Side-chain replacements in a minibinder against a Hyphomicrobium ferredoxin-type protein

The target is a 2Fe-2S ferredoxin-type domain-containing protein from an unclassified Hyphomicrobium.

Target sequence: MKIHIYLADGSHFQREAIAGLRLLDLLRMYGFPVKAECGGACVCGTCHIRIPERWQHVLPPPTDEELAKLDDIPTADEASRLACQIETTNEMDGLEFEIQPDSLVQTYWVAG

Starting minibinder: GRVSAKTVDAVMEIMRKSDEGEVNADNFEEVLEEYDLDPEKAYQALIIVIKDRLEIMKERGDEDDPNFAFFEEILKNQ

This is the structural model for those sequences.
């Protein structure tokens, strides 16, 4: 399957994905410099992405823990999710999402 | 089935070691076995990363790098 990764500056990357990967792990494998302060083990609030409304129907509902972490992010809105909480499925072929600036480390990231 | 964090970490380490010349066609299968991974999930994850790396190498003109042939062989044997 293919996914579409956007940055806040409008940069666009198309990458191949397989089912069963967390979006956080997919980003790490492709070398996107995302924050992963909890080592990707649980909801830590450092992997903020936004997913368009048209894709919301294929996503698992956020847990109460995820919602609480999102509430601590000033820029979060109804499109916001944590990349560690979304595991890819075949229904996500063509998925689009934007990595939020607060998810990137200070060093400039390198596109794969 | 889920691709475990163990598998993701192993794939990233294998790619790093390949870039440094520590992993190559001669030792790849032995190195992969040392991680004790689900072989199907490990190959699925490796393949998508390897395809991306081969595209980068083609764009850079790096087809003469020994890793280019090594990565192509992995794709052929999947």
């Amino acid at each position: 399957m293919k996914i579409h990764i956007y940055l806040a500056d409008g940069s666009h990357f198309q990458r191949e994905a397989i089912a069963g990967l967390r979006l956080l792990d997919l980003l790490r494998m492709y070398g996107f410099p995302v924050k992963a302060e909890c080592g990707g083990a649980c909801v830590c609030g450092t992997c903020h992405i936004r997913i368009p409304e048209r894709w919301q129907h294929v996503l698992p509902p956020p847990t109460d823990e995820e919602l609480a972490k999102l509430d601590d992010i000033p820029t979060a809105d109804e499109a916001s999710r944590l990349a560690c909480q979304i595991e890819t499925t075949n229904e996500m072929d063509g998925l689009e999402f934007e990595i939020q600036p607060d998810s990137l480390v200070q060093t400039y990231w390198v596109a794969g | 089935g889920r691709v475990s964090a163990k598998t993701v970490d192993a794939v990233m380490e294998i790619m790093r070691k390949s870039d440094e010349g520590e992993v190559n066609a001669d030792n790849f299968e032995e190195v992969l076995e040392e991680y004790d991974l689900d072989p199907e999930k490990a190959y699925q994850a490796l393949i998508i990363v390897i395809k991306d790396r081969l595209e980068i190498m083609k764009e850079r003109g790096d087809e003469d790098d020994p890793n280019f042939a090594f990565f192509e062989e992995i794709l052929k044997n999947q």

Every structure and binding outcome described here is a computational prediction, not a measurement.

The first candidate, V8L+I48V+K51Y, is predicted to be strongly deleterious relative to the starting design, which serves as the baseline. In that design, V8 on binder helix 1 rests against the target's D25 and M29. On helix 3, I48 lies against target E16 and M29, and K51 forms a salt bridge with E16. Tyrosine cannot supply that charge, but the candidate has no reliable pose, and the blame cannot be divided among the replacements.

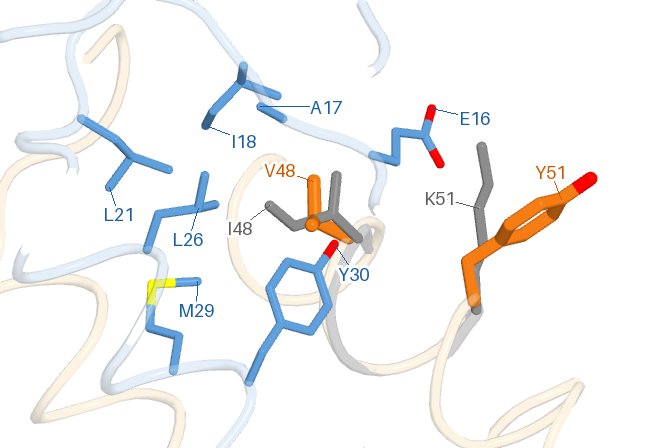
I48V and K51Y laid onto the baseline pose near target E16, M29 and Y30, with old side chains in gray, new ones in orange and target residues in blue. Only one of the repeated predictions is pictured each time, with dashes for its possible hydrogen bonds; the text follows the consensus of the predictions, so the two can differ.

Q44V+I48F+K51Y is also predicted to be strongly deleterious. Binder Q44 normally leans on target I18, so all three replacements alter the contact face of helix 3, and no dependable binding arrangement emerges. K51Y is common to both candidates so far, but so is a change at position 48, and neither is isolated.

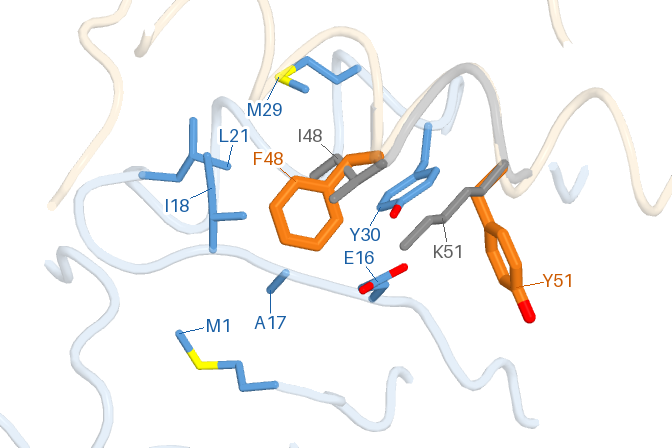
I48F and K51Y laid onto the baseline pose, with target E16, I18, M29 and Y30.

On its own, V8I is predicted to be deleterious. Isoleucine keeps valine's contacts with D25 and M29 on the target helix, but binder V3 loses its packing against target G20, and binder M12 comes away from M29. The extra methylene may wedge apart surfaces that already fit closely.

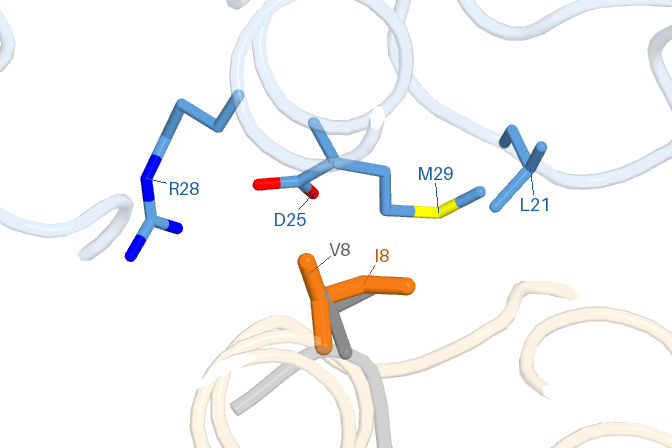
V8I beside target L21, D25, R28 and M29.

For V8F, the prediction is again deleterious. The ring lies against target M29 and Y30 instead of D25 and M29, and the binder docks differently. I infer that the original site has too little room for it.

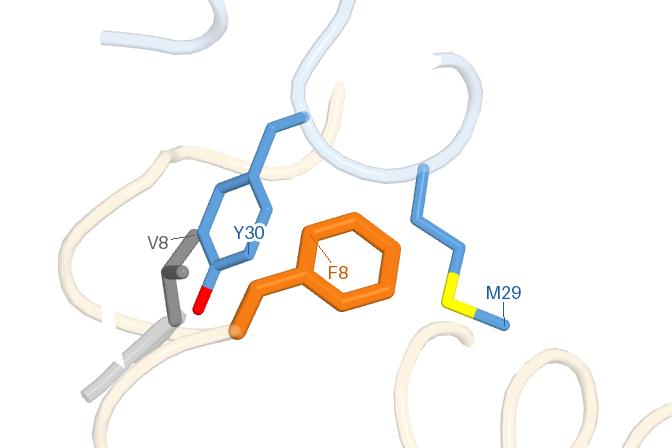
V8F with target M29 and Y30, the old binder laid onto the new pose.

The combination I48L+V49A+D52E is predicted to be strongly deleterious. Binder L48 keeps target E16 and M29 and adds A17 and I18, while E52 preserves aspartate's salt bridge to R15 and its packing against Y30. A49, however, no longer holds the contact that valine makes with M29. Uncovering that methionine is a plausible cost, although V49A is not tested alone.

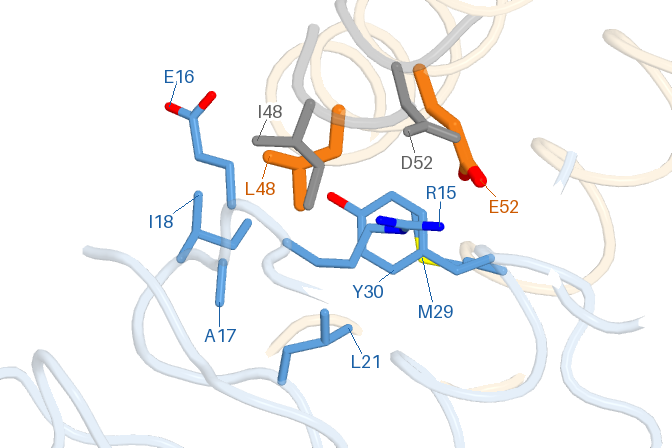
I48L and D52E with target R15, E16, A17, I18, M29 and Y30.

V3F carries a strongly deleterious prediction. In the binder's N-terminal loop, V3 makes a backbone-to-backbone hydrogen bond with target G20 and nestles against G20 and L21. With phenylalanine, the binder cannot be placed with confidence. Such a bond needs the main chains close together, which a bulky ring could prevent.

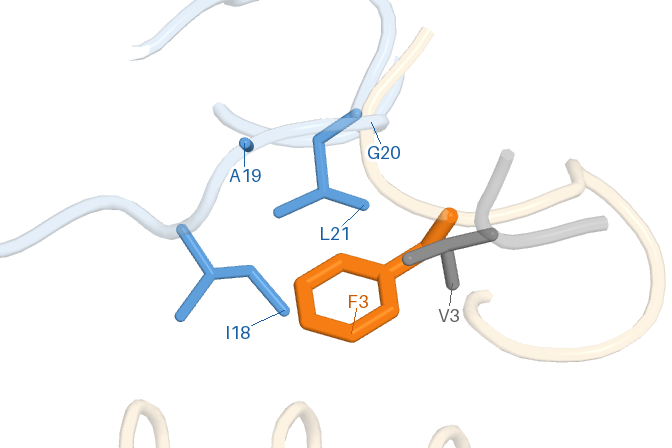
V3F laid onto the baseline pose, with target I18, A19, G20 and L21.

Next comes V11Y, predicted to be strongly deleterious. V11, on binder helix 1, only grazes target M29, and the tyrosine version has no trustworthy pose. The lost contact seems too slight to explain this, though the ring might crowd the interface or the binder's own helices.

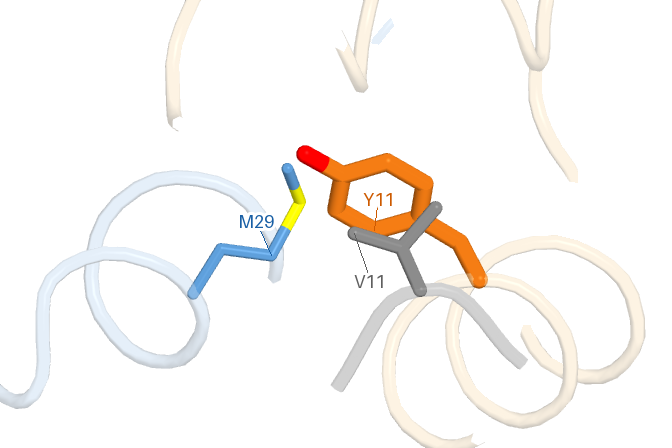
V11Y beside target M29.

Together, V3L+A45S+I48V are predicted to be strongly deleterious. Besides changing the residue against target G20 and shortening the one against E16 and M29, this puts a hydroxyl on helix 3 where A45 brushes the nonpolar I18 and M29. Any of these could matter, and the docking is too uncertain to tell.

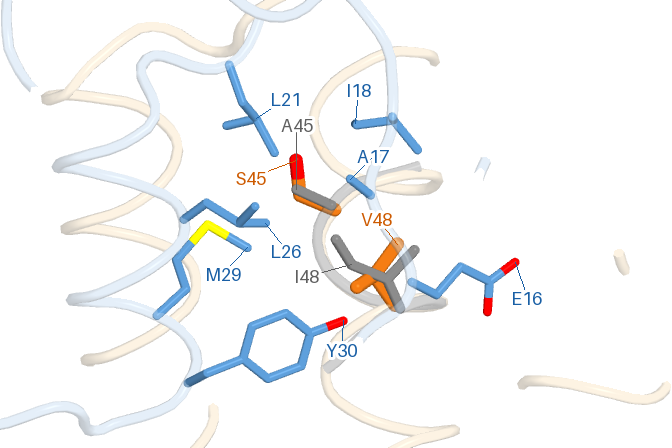
I48V and A45S laid onto the baseline pose, with target E16, I18, L21 and M29.

V3I is predicted to be beneficial and becomes the baseline. Isoleucine keeps the backbone hydrogen bond to target G20 and the contact with L21, and its packing now extends to I18 in place of G20. It retains valine's beta branch, so it probably reaches more hydrophobic surface without disturbing the main chain. Elsewhere, binder I48 trades E16 for Y30, M12 leaves R28, and K51 loses its salt bridge to E16, which suggests that this bridge is dispensable.

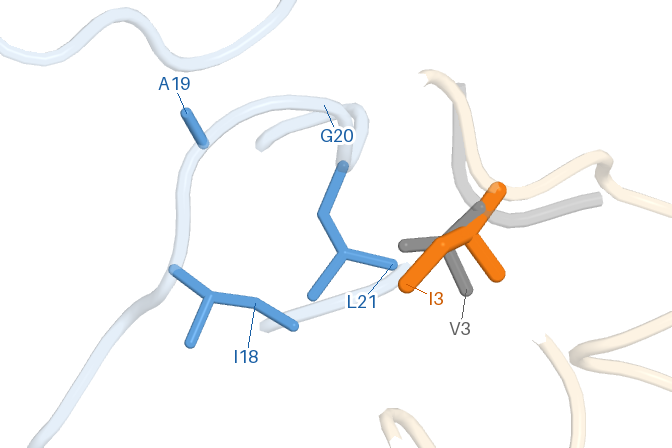
V3I against target I18, A19, G20 and L21.

Against this baseline, M12Y+Q44I+D52M is predicted to be strongly deleterious. Beforehand, binder M12 lies against target M29, Q44 just reaches I18, and D52 rests on Y30. Afterward, there is no credible pose to inspect. Adding aromatic bulk and hydrophobicity does not help here, though no single replacement can be faulted.

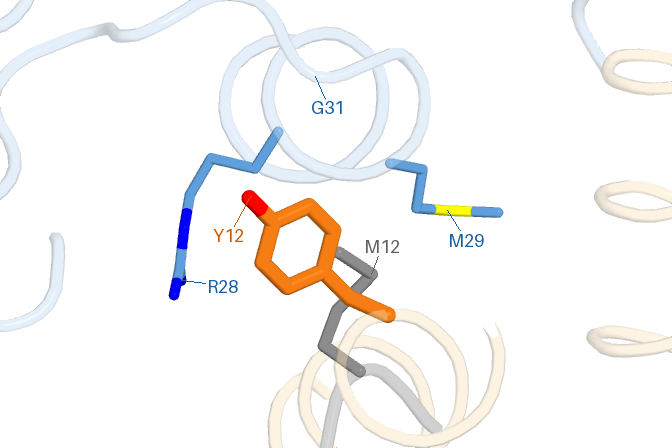
M12Y near target R28, M29 and G31.

The outcome predicted for G1S+R2Y+D52Y is strongly deleterious. Binder residue 1 remains marginal to the interface, and Y2 lies against target G20 where arginine lay against E87. Y52 keeps the Y30 contact and both packs against and hydrogen-bonds to R15. Removing a positive charge near E87 or crowding G20 might hurt, but the contacts do not clearly explain so large a drop.

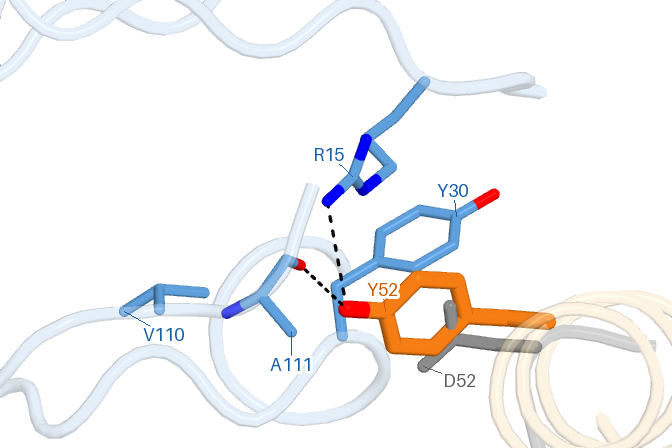
D52Y with target R15, Y30, V110 and A111.

D52H is predicted to be beneficial, and it joins V3I in the baseline. Where aspartate packs only against target Y30, histidine also lies against R15 on the neighboring strand. A compact, flat, polar ring is a reasonable partner for both tyrosine and arginine, which may account for the gain.

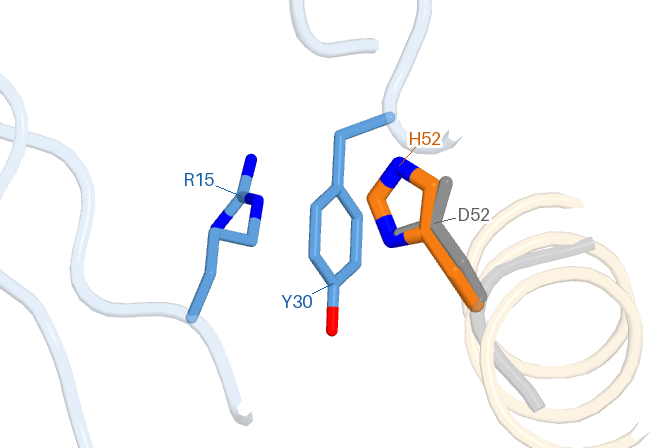
D52H with target R15 and Y30.

With I3F, the prediction is strongly deleterious. The binder adopts another pose, giving up residue 3's hydrogen bond to target G20 and its packing against I18 and L21, and the ring merely skims M29 and Y30. Phenylalanine has now fared badly here in two backgrounds, consistent with a size limit.

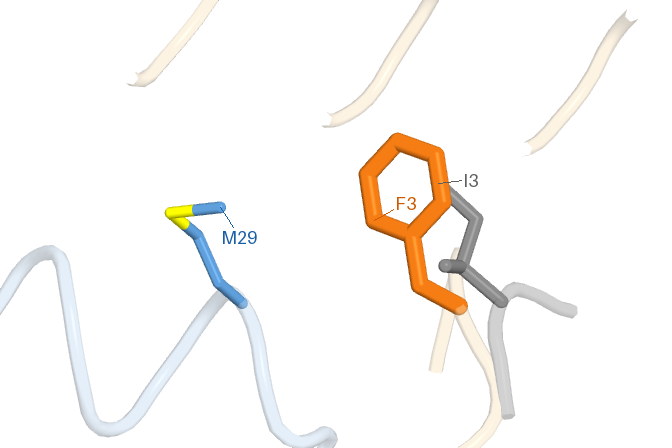
I3F with target M29, the old binder laid onto the new pose.

R2P+M12L+A45V is predicted to be beneficial, and all three replacements enter the baseline. Binder P2 gives up arginine's salt bridge with target E87 and only brushes G20 and E87. L12 packs against R28 where methionine lay against M29, while V45 turns alanine's glancing touch on M29 into real packing. Binder I3 also settles against G20, and H52 loses R15. Proline may stiffen the loop and valine may fill a small gap, but the credit belongs to the set.

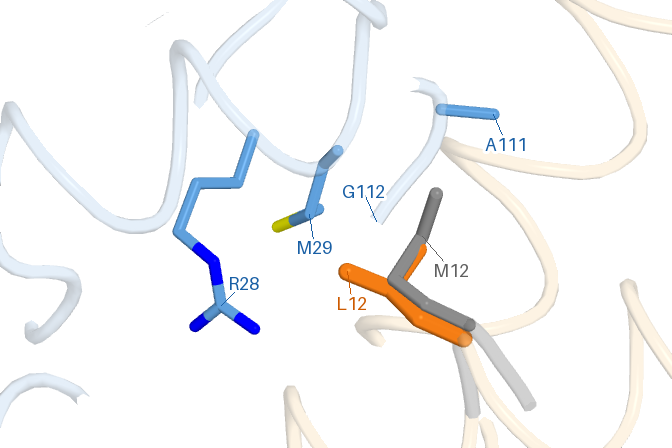
M12L with target R28, M29, A111 and G112.

I3Q+V45L+H52Y is predicted to be strongly deleterious. Binder Q3 keeps none of isoleucine's hold on target I18, G20 and L21. L45 extends from M29 to I18 and L21, and Y52 adds R15 to Y30, but the pose shifts. Binder G1 now hydrogen-bonds to E87, and S4 to the backbone of R22 while packing against L21. Meanwhile, L12 leaves R28, and I48 leaves M29 and Y30. The new contacts apparently do not make up for the lost hydrophobic anchoring.

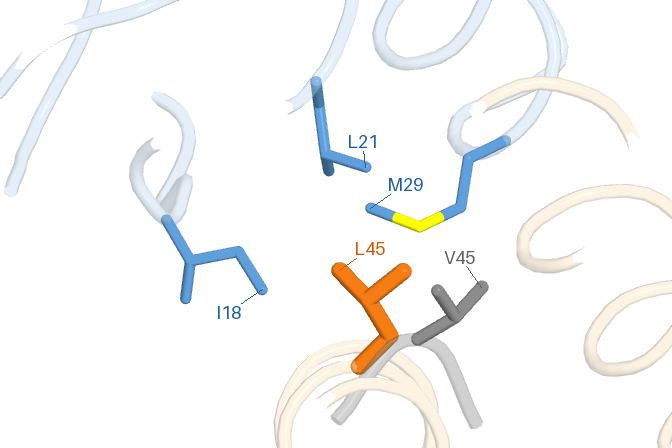
V45L with target I18, L21 and M29.

A strongly deleterious outcome is predicted for V8K. Valine's seat against target D25 and M29 is lost as the binder docks another way, with lysine lying along M29 and Y30 and hydrogen-bonding to the M29 backbone. It forms no salt bridge with D25. As with isoleucine and phenylalanine, the simplest reading is that the side chain is too large for this site.

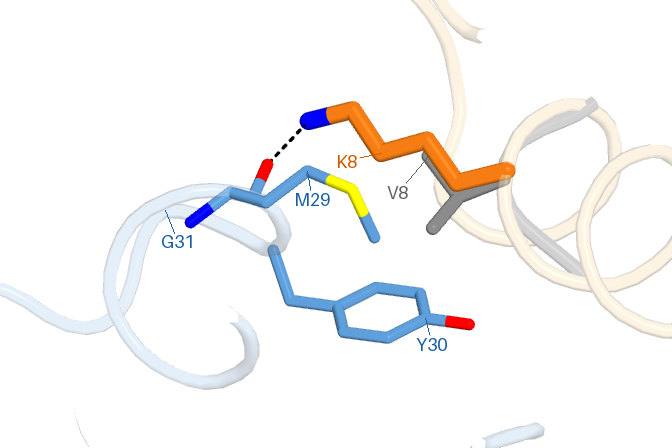
V8K with target M29, Y30 and G31, the old binder laid onto the new pose.

A42M is predicted to be neutral and is not carried forward. Neither side chain at this helix 3 position makes a persistent contact with the target, so methionine presumably has little to offer. Elsewhere, binder H52 regains R15 and Q44 loses I18.

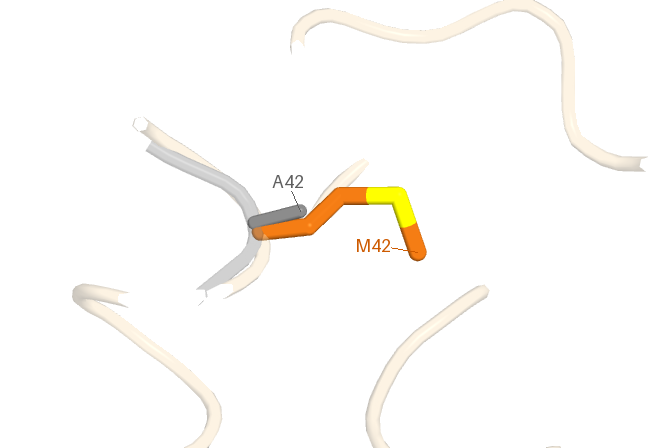
A42M, with no target residue close enough to be drawn.

The best design overall carries R2P+V3I+M12L+A45V+D52H. Its interface is modelled with confidence, and it is predicted to bind far better than the starting design.

Final sequence: GPISAKTVDAVLEIMRKSDEGEVNADNFEEVLEEYDLDPEKAYQVLIIVIKHRLEIMKERGDEDDPNFAFFEEILKNQ

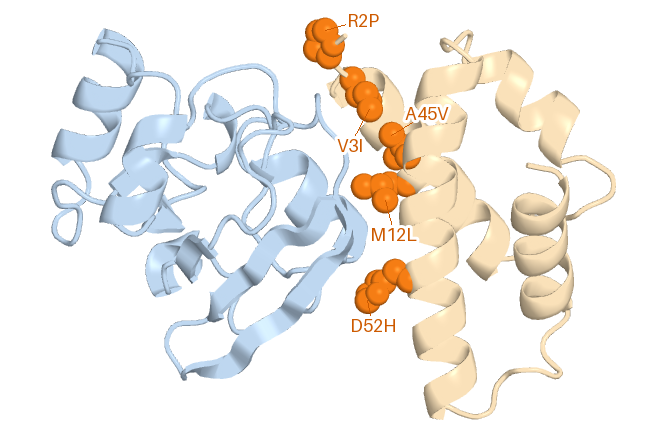
The final complex, with the target in pale blue, the binder in pale orange and the side chains that differ from the start as orange spheres.

The predictions favor a binder that surrounds the target's M29 with modest aliphatic side chains. Binder V8, V45, I48 and V49 do this, with V8 also against D25 and I48 reaching I18 and Y30. A second anchor lies on the target loop containing I18, G20 and L21. It favors a beta-branched residue at binder position 3, isoleucine over valine, together with the backbone hydrogen bond to G20.

Around these anchors, the favored design puts histidine at position 52 against target Y30, L12 and the acidic D9 against R28, Q44 against I18, and the basic K51 in a salt bridge with E16. Pairing with E16 or E87 seems secondary, since predicted gains accompany the loss of each.

The predictions argue most clearly against excess bulk, meaning phenylalanine at position 3, tyrosine at 11, or any of the larger residues tried at 8. Shortening I48 or V49, or placing tyrosine at 51 or 52, also accompanies poor predictions, though only in combinations, so those warnings are less certain.